The target is a ketosteroid isomerase homolog from Rheinheimera.

Target sequence: MTTKQVCQPAESPLWQGEFSEQDKHDIEQLRAGQAAAIVAGDASAYAELCSDDIQLLIPSKELVSGKTAFLQVEQALFRSASFTGFEKQPALVVRSGDLAYEVGVQQVQIKNQADAAGVYAARQKYTHIFRCTRQGWRFAVLMSNPNE

Starting nanobody, numbered sequentially along the chain: QVQLVESGGGSVQAGGSLRLSCAASGQTSSIDIVGWFRQAPGKEREGVAALLIRFGIKYYADSVKGRFTVSLDNAKNTVYLQMNSLKPEDTALYYCAASTRELVRPSRPDDYDYWGQGTQVTVSA

The predicted pose of the binder on its target:
């Protein structure tokens, strides 16, 4: 068995700032929970991963502020579409105080529920901001944009 | 309420290019998808291309893939259809359409709520 240092980095993403191992684990669980909620089409589960003051930034749309508006927007999306794949590849996570931001790329696969042949895929860049609250880490800002 | 106005249609010889424009006005921030449709005489209106704005997803009918490109200019609230390598089979009345609902069926006219008046494209052999 050759050493991992020769072939590839042993750890991704790069973590910068004061992250404990528990912090890293909790943020990884948030990322996994996000993917699970999206693929399940479960807007309530997704909203539970967010702070009360969540800000959702969608291209060409008005700012969506707060958990109630977030839930309404995501419920509407999941009524019309099934996400058959959602994968994040975080590159960098940086912490300062009670905030952390993550930069990466994500891939989504969407099936239009009204059109059995309507399967779409996209690659996006994202910046997601986390807040460390008394109840643990939560999404505070969700922003992405397409590569094209 | 959203208003759509197409322009850029015309006549061209096979192999040529045209660029269609779809200018949107009104409550344009509510638009989630813009689609281009075409209708030749005696045929049903068919989806040609669409842009799902939230995810940057672009749809193209198989007959136009590699020849047509849809794009958005947010500053002008205008969607373009660049049509290259045109064929006589592309002759049709072209419409833009929009929906404020997420992820409607991009090729299905019934899923779009707002329609332009259409612009004629004629491709001669």
């Amino acid at each position: 068995m050759t050493t991992k240092q020769v072939c590839q980095p042993a750890e991704s993403p790069l973590w910068q700032g004061e992250f404990s191992e528990q912090d890293k684990h909790d943020i990884e669980q948030l990322r996994a929970g996000q993917a699970a909620a999206i693929v399940a089409g479960d807007a309530s589960a997704y909203a539970e991963l967010c702070s009360d003051d969540i800000q959702l930034l969608i291209p060409s749309k008005e700012l969506v502020s707060g958990k109630t508006a977030f839930l309404q927007v995501e419920q509407a999306l999941f009524r019309s579409a099934s996400f058959t794949g959602f994968e994040k590849q975080p590159a960098l996570v940086v912490r300062s105080g009670d905030l952390a931001y993550e930069v990466g790329v994500q891939q989504v696969q969407i099936k239009n529920q009204a059109d059995a042949a309507g399967v779409y895929a996209a690659r996006q860049k994202y910046t997601h901001i986390f807040r460390c609250t008394r109840q643990g880490w939560r999404f505070a800002v969700l922003m992405s944009n397409p590569n094209e | 309420q959203v208003q759509l106005v197409e322009s850029g249609g015309g006549s061209v010889q096979a192999g040529g290019s045209l660029r269609l424009s779809c200018a949107a006005s009104g409550q344009t921030s509510s638009i989630d998808i813009v689609g281009w449709f075409r209708q030749a005489p005696g045929k049903e209106r068919e989806g040609v291309a669409a842009l799902l704005i939230r995810f940057g997803i672009k749809y193209y009918a198989d007959s136009v893939k590699g020849r047509f490109t849809v794009s958005l200019d947010n500053a002008k609230n205008t969607v373009y259809l660049q049509m290259n390598s045109l064929k006589p089979e592309d002759t049709a009345l072209y419409y833009c359409a929009a929906s404020t609902r997420e992820l409607v069926r991009p090729s299905r006219p019934d899923d779009y709520d707002y329609w332009g008046q259409g612009t004629q494209v004629t491709v001669s052999a």

All structures and binding outcomes here are computed predictions rather than measurements.

## Variant 1

Benchmarked against the parent sequence, S30M+R54T+E102A+L103F ranks lower for predicted binding. In the parent, the binder's Arg54 lies against target Ile58 and forms a salt bridge with Glu74, while its Leu103 touches target Ala81 and makes a backbone hydrogen bond to Asn112. Binder Ser30 and Glu102 only graze the target. The variant cannot be placed reliably, so its new contacts are unknown and no single replacement can be blamed.

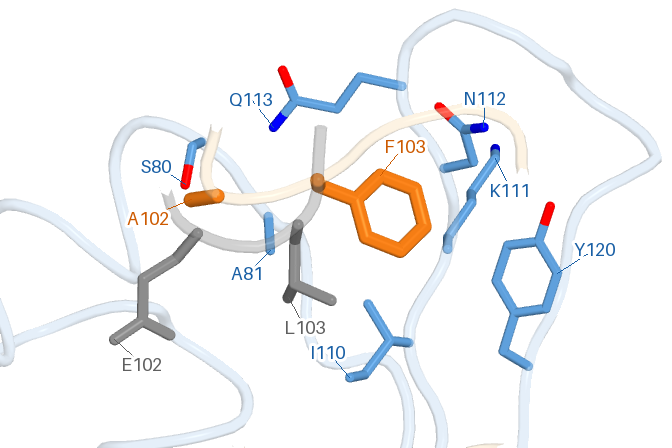
L103F and E102A near target Ser80, Ala81 and Asn112, with old side chains gray, new ones orange and target residues blue. Here and below, any dashes link polar atoms that lie close in one sampled model; only those that persist from model to model count as bonds in the text.

## Variant 2

The model suggests that S30D+F55Y+I57L lowers affinity. In CDR2, the binder's Phe55 normally sits among target Leu77, Phe83 and Ile110, and its Ile57 meets target Tyr120 and Ala122. A tyrosine hydroxyl may be costly to bury in such nonpolar surroundings, although the variant's position is too uncertain to show this.

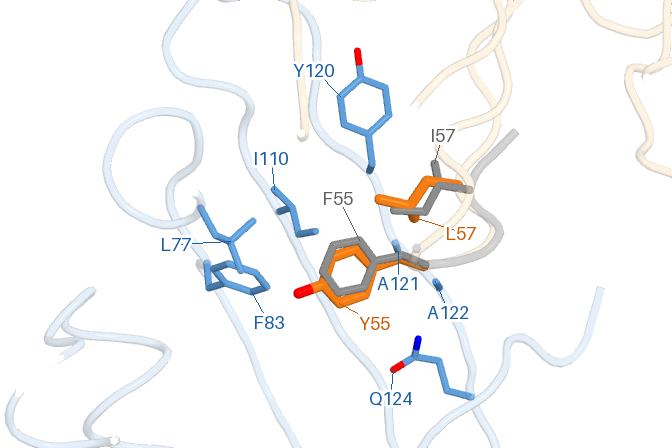
F55Y and I57L beside target Leu77, Phe83, Ile110 and Tyr120.

## Variant 3

For D32E+F55M+V104T, predicted binding is weaker than the parent's, and the complex is poorly defined. Glutamate lengthens the binder side chain that pairs with target Lys61, and methionine exchanges the Phe55 ring for a flexible chain. Binder Val104 bonds to target Asn112 through its backbone, which threonine could in principle also do.

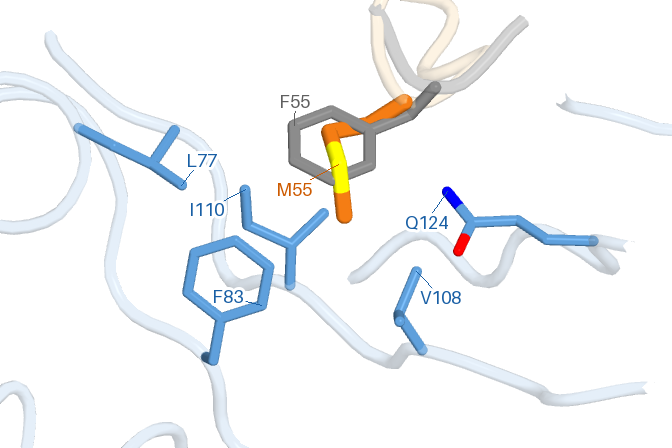
F55M among target Leu77, Phe83 and Ile110.

## Variant 4

Given D32W+R54F+I57M+V104Q, the model expects diminished binding and finds no dependable arrangement. Bulky aromatics replace the binder's charged partners for target Lys61 and Glu74, while the residues facing target Tyr120 and Asn112 also change. Crowding is possible, but its effect cannot be separated from the lost charges.

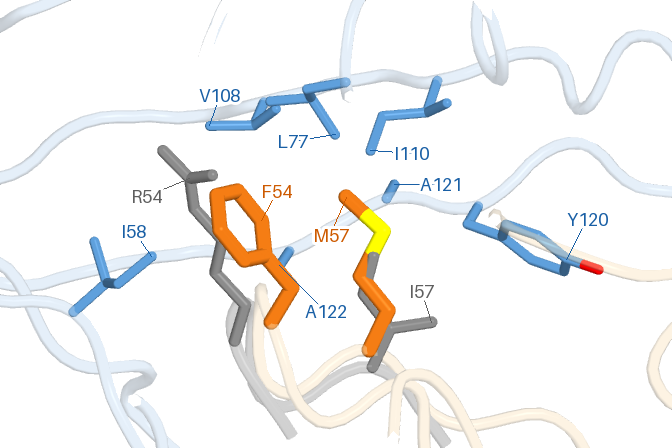
R54F and I57M near target Ile58, Tyr120 and Ala122.

## Variant 5

Predicted affinity for D32P+L103E+P106L goes down, with no clear binding mode. In the binder, proline removes the charge paired with target Lys61, glutamate brings a charge to the nonpolar contact with target Ala81, and leucine replaces the rigid Pro106 beside target Tyr120. Any of these could contribute.

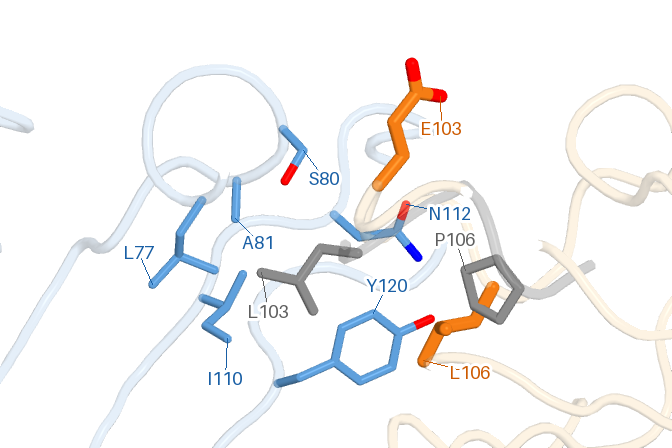
L103E and P106L near target Ala81, Asn112 and Tyr120.

## Variant 6

Compared with the parent sequence, S29T+I53T+L103N is predicted to bind worse. Binder Ser29 and Ile53 only brush the target loop around Ser60, whereas Leu103 has a definite contact with target Ala81. Making that side chain polar is a plausible liability, though the uncertain placement leaves this an inference.

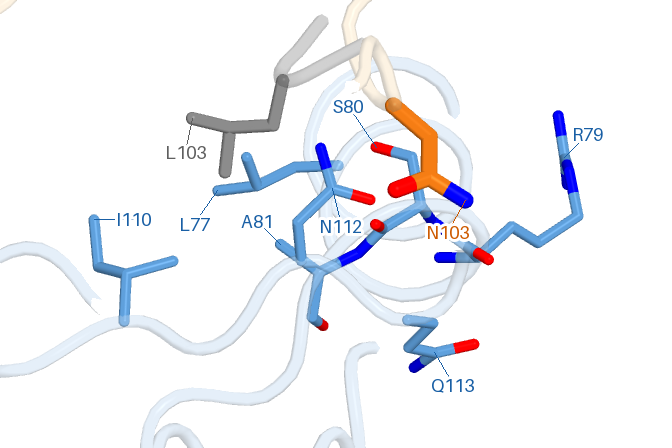
L103N, overlaid on the parent's pose, near target Ser80, Ala81 and Asn112.

## Variant 7

The I53L+L103F+P106G variant ranks below the parent sequence in predicted binding and lacks a trustworthy pose. Glycine removes the binder's proline ring from beside target Tyr120 and may loosen CDR3. L103F appears for a second time, but again with other changes, so its own effect remains unknown.

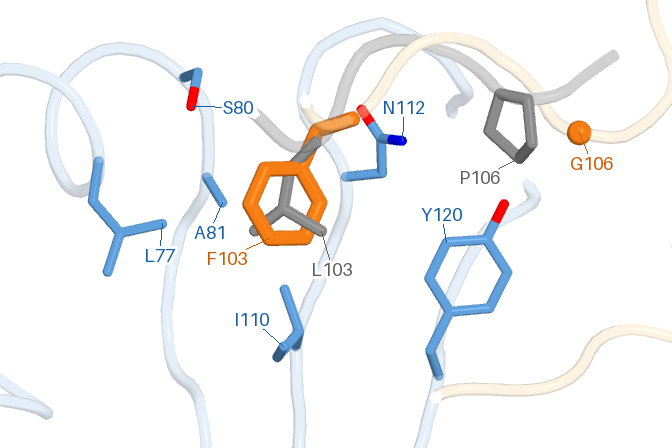
L103F and P106G near target Ala81, Ile110 and Tyr120.

## Variant 8

According to the model, F55Y+I57L+L103I leaves affinity lower than before. These conservative replacements alter the binder's contacts with target Phe83, Tyr120 and Ala81, respectively, and no convincing complex forms. The F55Y+I57L pair also occurs in variant 2, which hints that at least one of them fits the surface poorly.

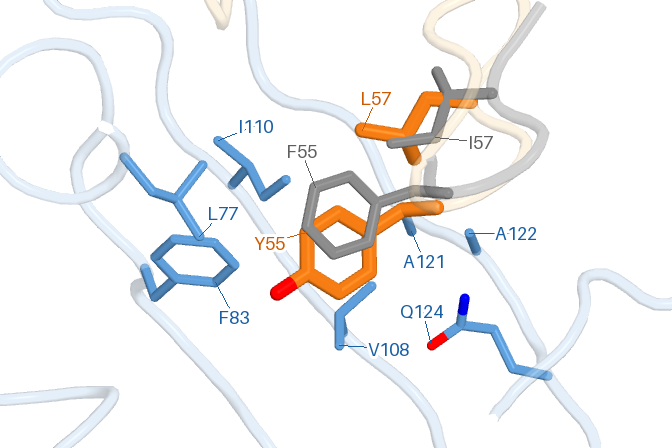
F55Y and I57L near target Phe83, Ile110 and Ala122.

## Variant 9

With S30R+G56S+V104F, computed binding is weaker than that of the parent sequence. Binder Ser30 and Gly56 lie at the margins, near target Lys61 and Pro146. Arginine might repel that lysine, and phenylalanine adds bulk beside the backbone bond to target Asn112, but the modelled complex is too uncertain to confirm either problem.

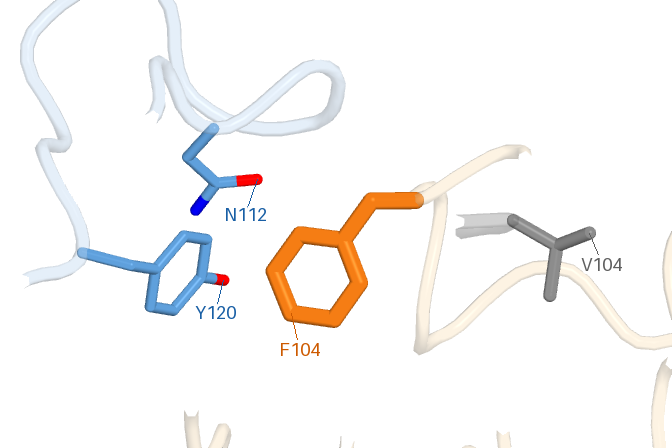
V104F beside target Asn112 and Tyr120.

## Variant 10

Given I53F+R54E+Y59W, binding is expected to diminish, and the binder's placement is unresolved. Reversing the charge of binder Arg54 could turn attraction to target Glu74 into repulsion. The other replacements enlarge Ile53, which skims target Pro59 and Ser60, and Tyr59, which has no persistent target contact.

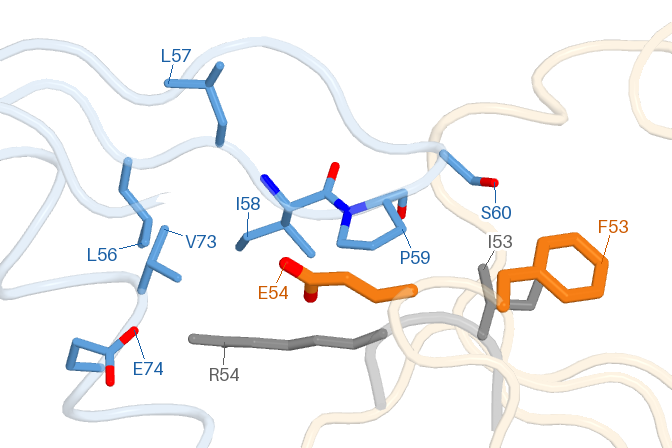
R54E and I53F, overlaid on the parent's pose, near target Ile58, Ser60 and Glu74.

## Variant 11

Predicted affinity falls for S30T+R54S+R105H, which adopts no reliable pose. Serine offers little of the long side chain that binder Arg54 lays against target Ile58, and none of its charge. Histidine meanwhile replaces binder Arg105 beside target Ala114 and Asp115, so the cause remains open.

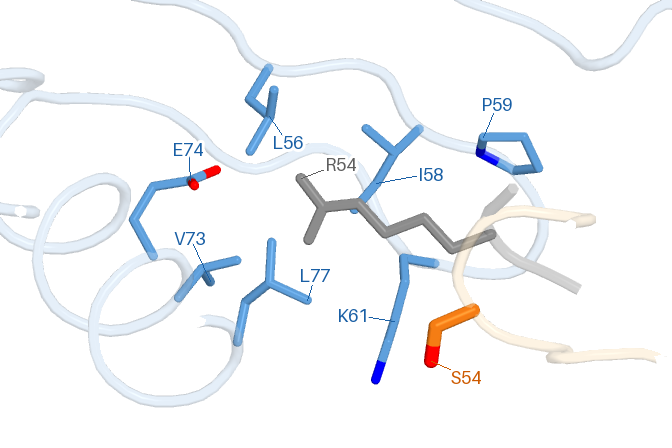
R54S near target Ile58, Lys61 and Glu74.

## Variant 12

Set against the parent sequence, F55M+G56R+L103G is judged worse for predicted binding and cannot be positioned with confidence. The binder gives up its ring among target Leu77, Phe83 and Ile110 and its side chain at target Ala81, while adding bulk near target Pro146. Lost hydrophobic contact is a reasonable explanation. The starting nanobody remains the parent.

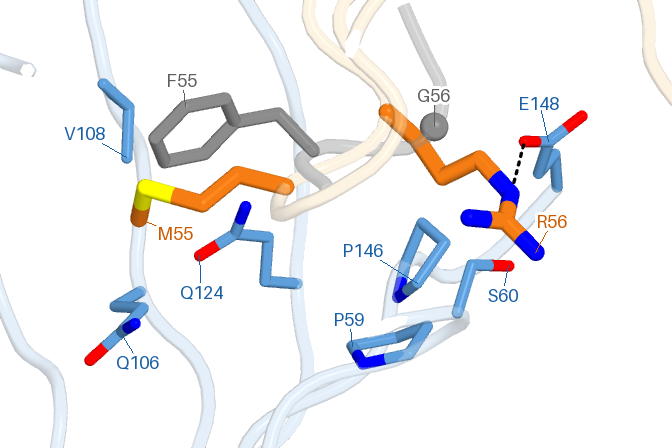
F55M and G56R near target Val108, Gln124 and Pro146.

## Variant 13

Benchmarked against the parent sequence, S30P+E102F+R108E ranks higher for predicted binding. Binder Pro30 makes a backbone hydrogen bond to target Lys61, which serine only grazed. Phe102 rests on target Leu77, a nonpolar helix residue that probably suits a ring better than the former glutamate. Binder position 108 has no lasting contact before or after.

Elsewhere, binder Phe55 gains contact with target Val108, and binder Leu103 with target Asn112. Credit cannot be divided among the replacements, and all three are carried forward.

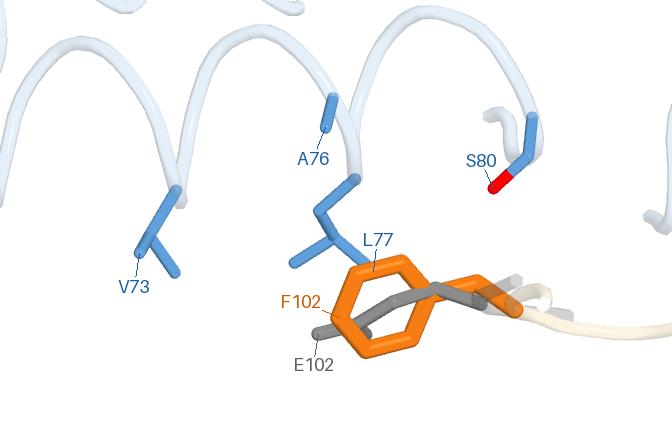
E102F beside target Val73, Ala76, Leu77 and Ser80.

## Variant 14

The model suggests that L52Q+L103F+R105N leaves affinity far higher than before. Binder Leu103 touched target Ala81 and Asn112; phenylalanine keeps these contacts and extends to Leu77, Ser80, Ile110 and Tyr120, although the backbone bond at this position is lost. Binder Asn105 retains arginine's contact with target Asp115, and position 52 still has no steady partner. Binder Phe102 now also reaches target Val73, and Pro106 meets target Asp115.

The larger ring plausibly fills this mostly nonpolar site more completely. However, L103F is also present in the lower-ranked variants 1 and 7, so any benefit appears to depend on the accompanying residues. This variant becomes the parent sequence.

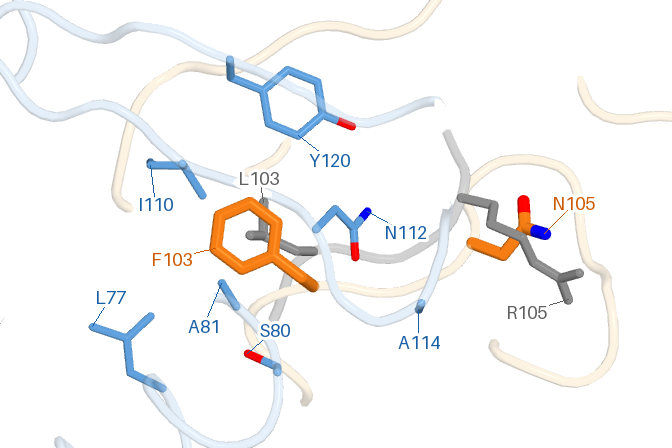
L103F and R105N near target Leu77, Ala81, Ile110, Asn112 and Tyr120.

## Variant 15

For K58F+F102I+V104L, predicted binding is weaker than the parent's. Binder Phe58 still touches target Glu148 but cannot form lysine's salt bridge. Ile102 keeps target Ala76 and Leu77 but no longer reaches Val73, while Leu104 preserves the backbone bond to target Asn112.

Binder Phe55, Phe103 and Pro106 also lose their respective contacts with target Val108, Leu77 and Asp115. The lost charge and looser packing may both matter, and the replacements are discarded.

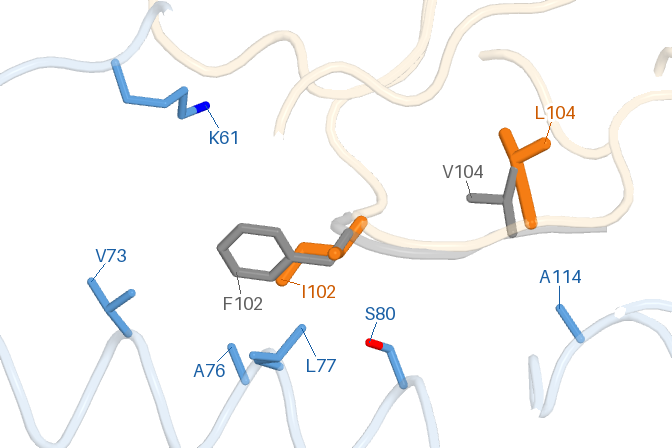
F102I and V104L near target Val73, Ala76, Leu77 and Ala114.

## Variant 16

Given S29E+D32N+R54M+R101A, the model expects improved binding. Binder Asn32 exchanges the salt bridge to target Lys61 for contact and a hydrogen bond with Ser60. Met54 gives up the bridge to target Glu74 but keeps Ile58 and adds Lys61, whose aliphatic stem can accommodate a nonpolar neighbour. Binder position 29 loses its contact with target Glu62, and position 101 has no steady contact in either form.

Binder Pro30 loses its backbone bond but settles against target Ser60, Lys61 and Glu62, while binder Phe55 loses target Leu77 and Val108. A closer fit to the Ser60 loop may outweigh these losses. All four replacements are retained.

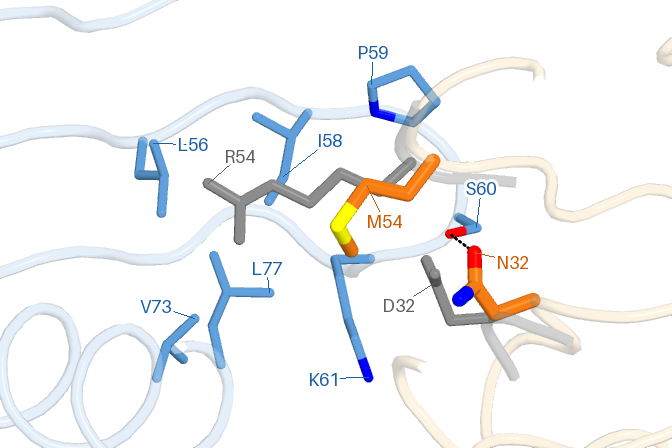
R54M and D32N near target Ile58, Ser60 and Lys61.

## What the predictions favor

Variant 16 is the best design overall, with a confidently modelled interface and far stronger predicted binding than the starting nanobody.

Final sequence: QVQLVESGGGSVQAGGSLRLSCAASGQTEPINIVGWFRQAPGKEREGVAALQIMFGIKYYADSVKGRFTVSLDNAKNTVYLQMNSLKPEDTALYYCAASTAFFVNPSEPDDYDYWGQGTQVTVSA

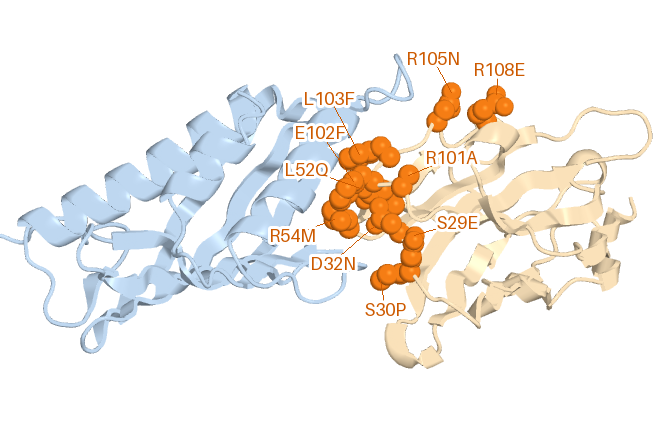
The final complex, with the target pale blue, the binder pale orange and side chains that differ from the start as orange spheres.

The predictions favor aromatic rings on the target's nonpolar surface. Binder Phe55 meets target Phe83, Ile110 and Gln124; Phe102 meets target Lys61, Ala76 and Leu77; and Phe103 spans target Ser80, Ala81, Ile110, Asn112 and Tyr120. Binder Ile57 adds a branched hydrophobic contact with Tyr120.

At the target loop from Ile58 to Glu62, they favor uncharged binder residues: Pro30, Ile53 and Met54 for packing, and Asn32 for a hydrogen bond to Ser60. The starting salt bridges to target Lys61 and Glu74 appear dispensable in this setting. In CDR3, position 104 supplies a backbone bond to target Asn112, while Asn105 and Pro106 lie against target Asp115.

The predictions disfavor combinations that replace binder Phe55 or Ile57, put small or polar residues at 103, shrink the ring at 102, or remove Lys58 or Pro106. Because every variant carries several replacements, these preferences apply more securely to combinations than to individual residues.